Replacements in a minibinder against a bacterial HTH arsR-type domain protein

The target is a bacterial HTH arsR-type domain-containing protein.

Target sequence: MELVQLYRAFADATRLRILCVLQDGPLCVCHFQTVLAEPQVKISKHLGYLRERGLVVASRRGNWVIYALPPERARSTELEANLACLADCVKTDAEFKRDRARLKKLDVACSPVAGKRDAEAACGCAEAG

Starting minibinder: FRELARSLNSRERPHFRRIQRALEENGGGDARAARFLVRFFYRLFRPSLSEAARRAFEAFLRA

Folding the sequences together gives this model.
Amino acid sequence: MELVQLYRAFADATRLRILCVLQDGPLCVCHFQTVLAEPQVKISKHLGYLRERGLVVASRRGNWVIYALPPERARSTELEANLACLADCVKTDAEFKRDRARLKKLDVACSPVAGKRDAEAACGCAEAG
Amino acid sequence: FRELARSLNSRERPHFRRIQRALEENGGGDARAARFLVRFFYRLFRPSLSEAARRAFEAFLRA
Repeated sequence: MELVQLYRAFADATRLRILCVLQDGPLCVCHFQTVLAEPQVKISKHLGYLRERGLVVASRRGNWVIYALPPERARSTELEANLACLADCVKTDAEFKRDRARLKKLDVACSPVAGKRDAEAACGCAEAG
Repeated sequence: FRELARSLNSRERPHFRRIQRALEENGGGDARAARFLVRFFYRLFRPSLSEAARRAFEAFLRA
């Protein structure tokens, strides 16, 4: 991944928010809708953009598509530094704080981030792209 | 951005201008994305920046 392509990927606020919430653990597409309060079509487009560039990884769990950050050993030095900077910015940015608050509410209801983001039927996620 | 770029040396400035170009290619960029990328550049290059450059970046990020 060339550095300029990394800057292009991070030059969009929605993609930054996606990367921000993924720092707390893997997330399925429909949970992004709830957490980011954005249409699923828009979220899926950005996730595809990021996946094509190796900035997120996708896996399938039953009928769900789960997105996560690449394993630490697969991250470039630049990507790691960028993610660290993003983690610091979460502490002060109001929009990222709102995203985190919605994620925490989802965790309580479905326990998706606190180690129980398993795809149980009660928290069901429509299969999408 | 021009003031920040002007504070940089000839090796640093092209890297910084790539950030500016990336924001323009994304439809002018959100101010939040712009501030984030400036902060990222500063964290990455701060140890090698001049005192004048450090002051300029810190002033921008403080605002």

All structures and binding outcomes here are computed, and none has been tested by experiment.

1. The first mutant is G29E, at a binder loop position with no steady target contact. Predicted binding is about the same, and the starting design stays. E29 finds no partner either. Nearby contacts shift, with binder N26 gaining a hydrogen bond to the backbone of target A11, but to no net benefit.

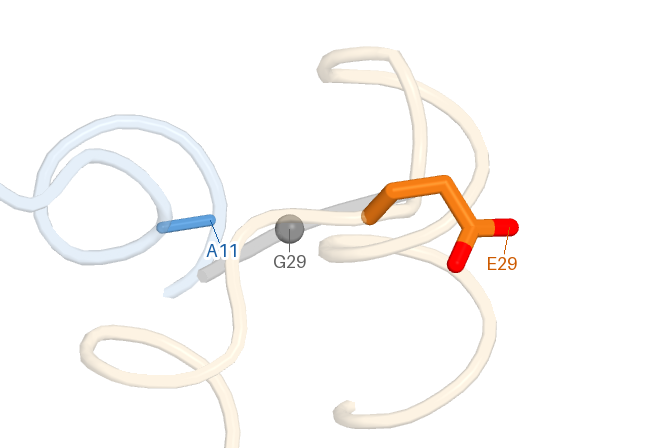
G29E is shown near target A11, with the old side chain gray, the new one orange and target residues blue. The close-ups each come from a single predicted structure, whose polar contacts are dashed; some don't hold up in repeat predictions, and the text doesn't count them.

2. R17E reverses a charge in the binder's second helix, where R17 makes no lasting contact with the target. The mutant performs about as well in silico as the starting design and is not kept. Its placement on the target is uncertain, so the tie says little about the glutamate.

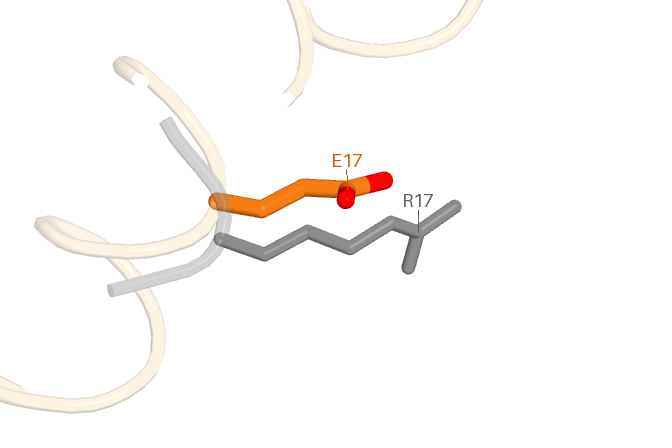
R17E is shown with no target residue close enough to draw.

3. E25K+R32H+A33V changes three interface residues of the binder. E25 forms a salt bridge with target R8. R32 lies against target D93, E95 and F96, pairing with both acids, and A33 touches target A11 and D12. The mutant is a poorer predicted binder and is dropped. No reliable binding geometry emerges. Lost charge pairs or crowding by the branched valine could be responsible, but their effects cannot be separated.

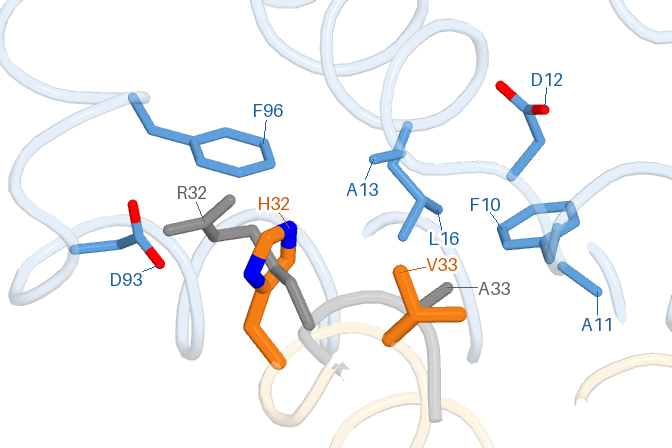
A33V and R32H are shown with target A11, D12, D93 and F96.

4. I19W+D30Y+A33I enlarges three binder side chains. I19 rests on target Y7, D30 on target A13, and A33 on target A11 and D12. The combination is computed to be unfavorable, so the starting design remains. The model cannot place this mutant with confidence. Both triple mutants enlarge A33, which suggests limited room there, although the two new aromatic rings may also interfere.

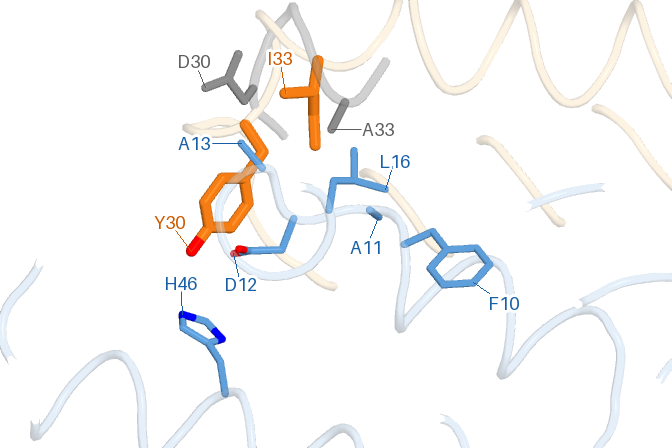
A33I and D30Y, laid onto the earlier design's pose, are shown with target F10, A11, D12 and A13.

5. R32I+F36V+R39K alters one face of the binder's third helix. R32 holds the salt bridges to target D93 and E95, F36 contacts target F10, L16, C85, L86 and C89, and R39 lies along target C85 and C89. The modelled interface improves greatly, and this mutant becomes the best design so far. I32 gives up the salt bridges and nestles among target A13, C89, V90 and F96. V36 keeps C85, L86 and C89, while K39 touches C85, D88 and C89. Binder F40 loses its contact with target C85. Compact hydrophobic side chains probably suit this largely nonpolar patch, perhaps letting the helix seat more closely, but no single replacement can take the credit.

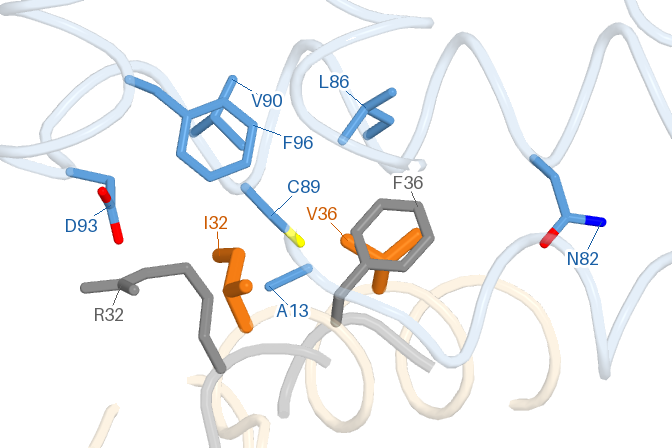
F36V and R32I are shown with target A13, L86, C89, V90 and F96.

6. I32E puts an acid in place of the binder isoleucine that touches target A13, C89, V90 and F96. This mutant is a far poorer predicted binder than the best design so far and is discarded. It has no dependable pose. A carboxylate would be costly to bury in this nonpolar patch, and target D93 and E95 may repel it. As a lone replacement, it shows that the prediction depends heavily on position 32.

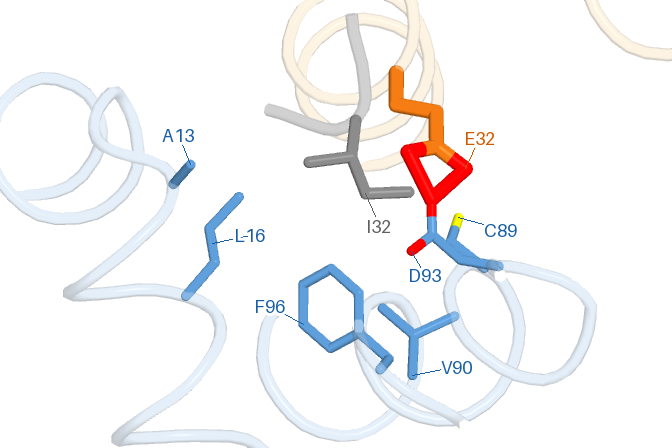
I32E is shown with target A13, C89, V90, D93 and F96.

7. K39E reverses the charge of the binder lysine lying against target C85, D88 and C89. The computed effect is roughly neutral, and K39 stays. E39 keeps both cysteine contacts but leaves D88, and binder F40 regains target C85. The flexible carbon stretch common to lysine and glutamate seems to matter more here than the charge at its tip.

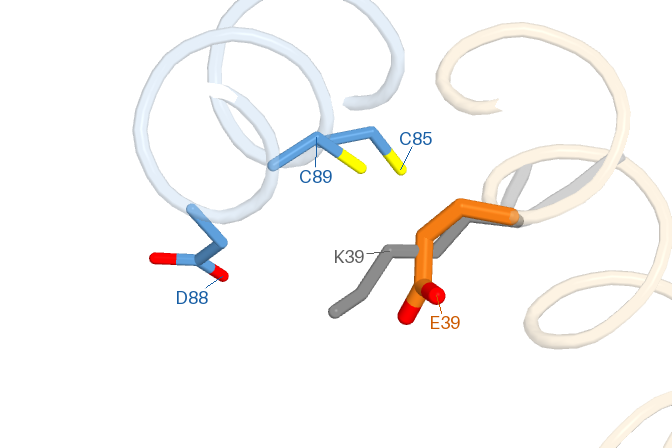
K39E is shown with target C85, D88 and C89.

8. D30S shortens a binder loop residue that touches target A13, hydrogen-bonds to its backbone and sits close to the like charge of target D12. The modelled interface neither improves nor deteriorates appreciably, so D30 is retained. S30 only grazes A13. Relief from repulsion may offset the lost hydrogen bond, or both may simply count for little.

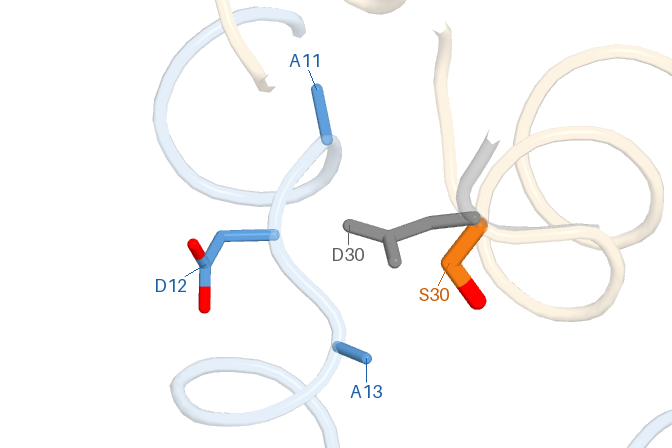
D30S is shown with target A11, D12 and A13.

9. I32Y+L37S replaces two hydrophobic residues of the binder. I32 occupies the patch around target V90 and F96, and L37 covers target Y7, F10 and A11. The pair underperforms severely in silico and is set aside. The model settles on no clear arrangement of the complex. Tyrosine may be too bulky for the first site and serine too small and polar for the second, and either could account for the loss.

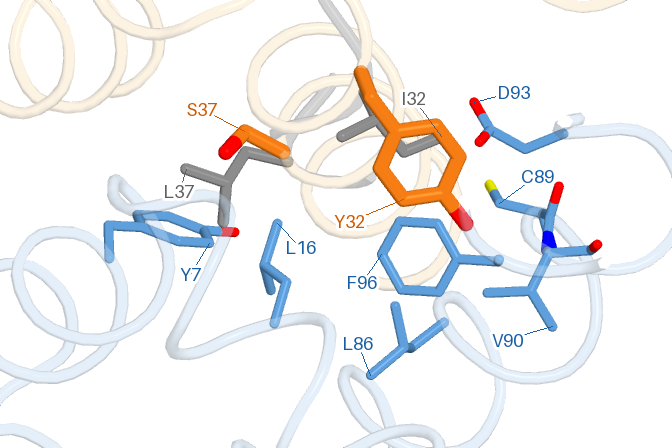
I32Y and L37S are shown with target Y7, C89, V90 and F96.

10. H15V+I32Y+A33N pairs the same tyrosine with two other replacements. Binder H15 rests on target Y7 and hydrogen-bonds to it, I32 contacts target A13, C89, V90 and F96, and binder A33 touches target A11. The modelled interface deteriorates sharply, and none of the three is kept. Again the pose is unreliable. Y32 is common to this mutant and the previous one, but the missing histidine hydrogen bond and a larger residue at 33 are also plausible causes.

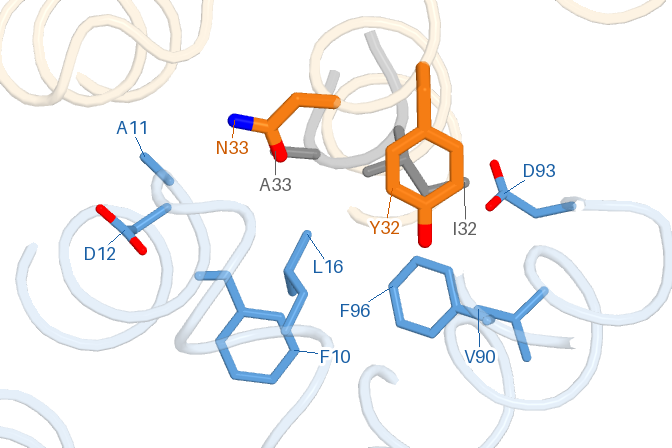
I32Y and A33N are shown with target A11, D12, V90 and F96.

11. I19Y+N26Q+V36L lengthens three binder side chains. I19 touches target Y7. N26 touches target A11 and hydrogen-bonds to target R15 and the backbone of R8. V36 sits on target C85, L86 and C89. The result is computed to be unfavorable, leaving the best design so far unchanged. Y19 spreads over target L3, V4 and Y7, while binder H15 and A22 lose their hold on Y7. Q26 touches target R8 and A11 without either hydrogen bond. L36 reaches target F10 and N82 but leaves C89. The longer side chains appear to gain contacts at the expense of better ones, though the share of each is unknown.

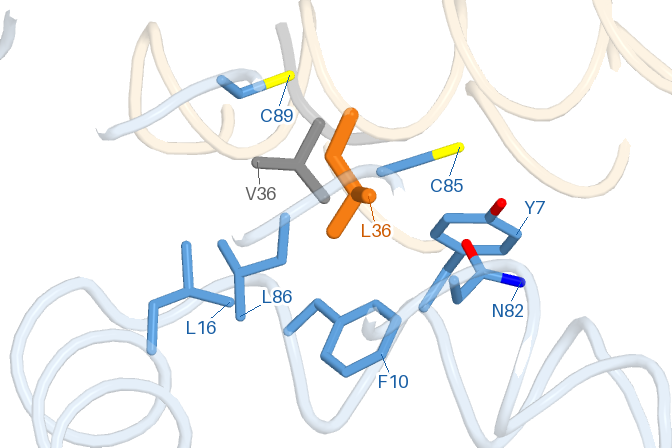
V36L is shown with target F10, N82, C85, L86 and C89.

12. E25D shortens by one carbon the binder acid that pairs with target R8. Predicted binding hardly changes, and E25 stays. D25 has no steady target contact, while binder N26 gains hydrogen bonds to target D12 and the backbone of A11. Either the salt bridge contributes little or these new bonds make up for it.

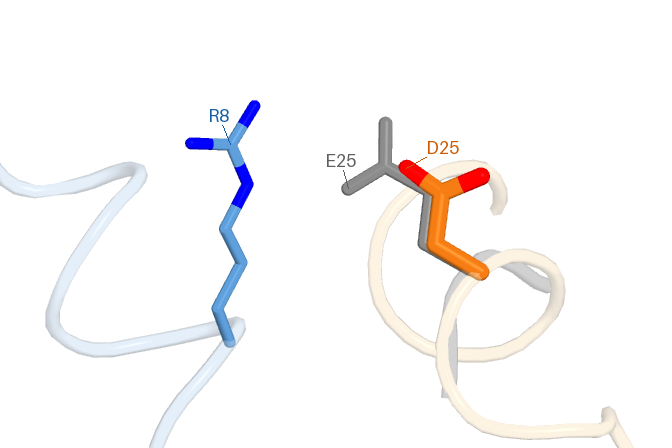
E25D is shown with target R8.

13. A33L is a lone replacement of the binder alanine that faces target A11. It yields a much poorer predicted binder and is not carried forward. No trustworthy pose is found. Leucine is also nonpolar, so size is the likely problem: the helix may pass too close to the target to admit much more than a methyl group. This fits the losses in the mixed mutants carrying valine, isoleucine or asparagine here.

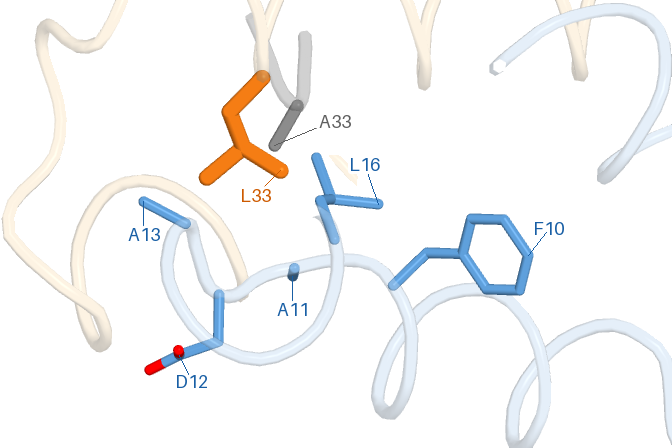
A33L is shown with target F10, A11, D12, A13 and L16.

14. F40Y adds a hydroxyl to the binder ring that contacts target Y7, E78, A81 and N82. The mutant outperforms the best design so far in silico and takes its place. Y40 keeps Y7, A81 and N82, loses E78 and shows no new hydrogen bond. A polar tip may suit this partly polar site, but the contacts do not establish why it helps.

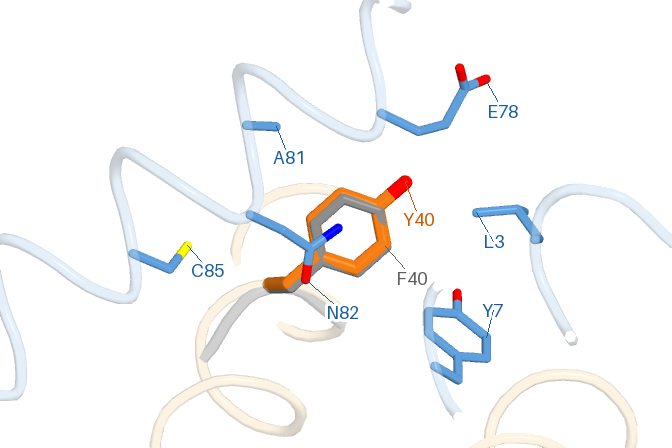
F40Y is shown with target Y7, E78, A81 and N82.

15. S7D+R18L combines a binder loop position that has no steady target contact with a second-helix position, where R18 leans on target V4 and Y7. The pair is computed to be favorable, and both replacements are carried forward. Binder D7 stays clear of the target, L18 rests on target Y7, and binder R35 picks up target C89. Leucine may be a better nonpolar partner for the tyrosine ring, and both replacements reduce the binder's positive charge. Neither is tested alone.

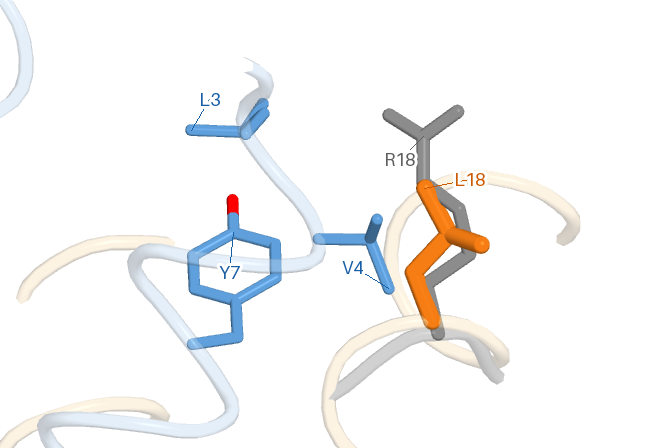
R18L is shown with target L3, V4 and Y7.

16. F1M replaces the binder's N-terminal residue, which has no regular contact with the target. The mutant is a better predicted binder and becomes the best design so far. M1 does not engage the target either, and binder R35 loses its contact with target C89. The contacts offer no explanation for the gain.

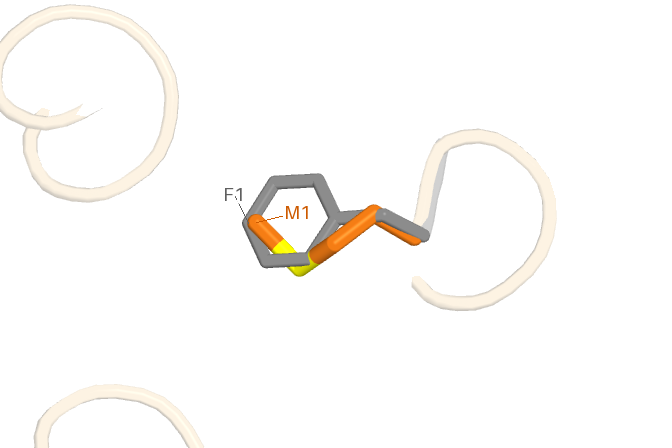
F1M is shown with no target residue near enough to draw.

17. K39Y introduces an aromatic ring where the binder lysine now lies across target C85 and C89. The modelled interface deteriorates greatly, so K39 is retained. The mutant's position on the target is uncertain. Arginine, lysine and glutamate all lie against these cysteines in earlier models, which suggests that the site accepts a slender, flexible chain more readily than a broad, rigid ring.

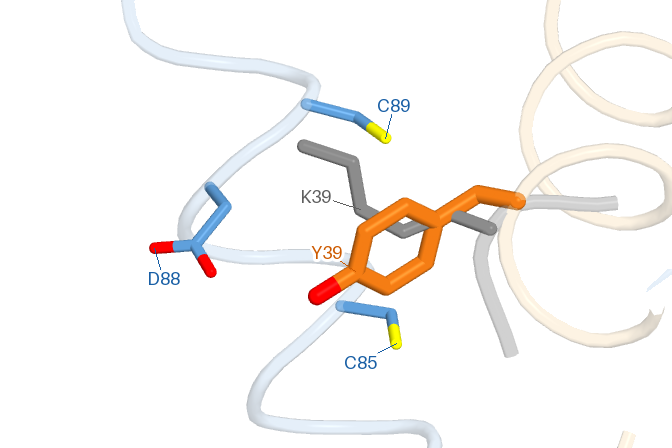
K39Y, laid onto the earlier design's pose, is shown with target C85, D88 and C89.

The best design overall is mutant 16, which carries F1M+S7D+R18L+R32I+F36V+R39K+F40Y. It is a far better predicted binder than the starting design, and its interface is modelled with confidence.

Final minibinder: MRELARDLNSRERPHFRLIQRALEENGGGDAIAARVLVKYFYRLFRPSLSEAARRAFEAFLRA

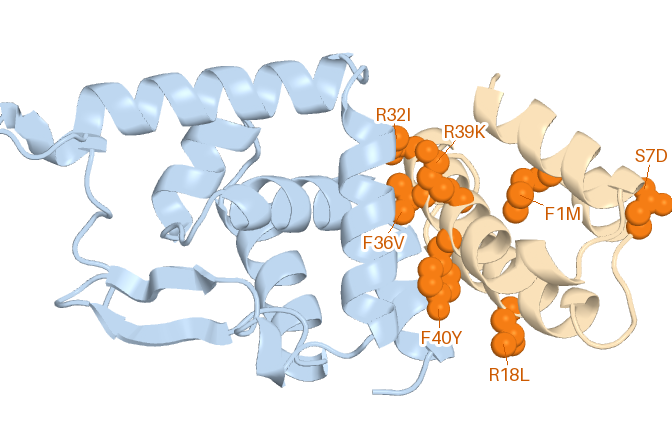
The whole final complex is shown with the target pale blue, the binder pale orange and side chains that differ from the start as orange spheres.

Against this target, the predictions favor a closely fitted, mostly nonpolar face formed by the binder's second and third helices. Position 32 suits isoleucine, set among target A13, C89, V90 and F96. The best design supports it with a compact valine at 36 against target C85, L86 and C89, and leucine at 37 over target Y7, F10 and A11, though neither is varied alone. Position 33 favors a tiny alanine against target A11, position 39 a flexible chain of either charge, and position 40 tyrosine beside target Y7, A81 and N82. Binder H15, L18, I19 and A22 complete the enclosure of target Y7, with H15 supplying a hydrogen bond.

The polar contacts of binder E25 and D30 can each be given up with little predicted change, while the salt bridge from binder R43 to target D88 is untested. The models argue most clearly against an acid at 32, a larger residue at 33 and an aromatic ring at 39. Tyrosine at 32, aromatics at 19, glutamine at 26 and serine at 37 also appear best avoided, although that evidence comes only from combined replacements.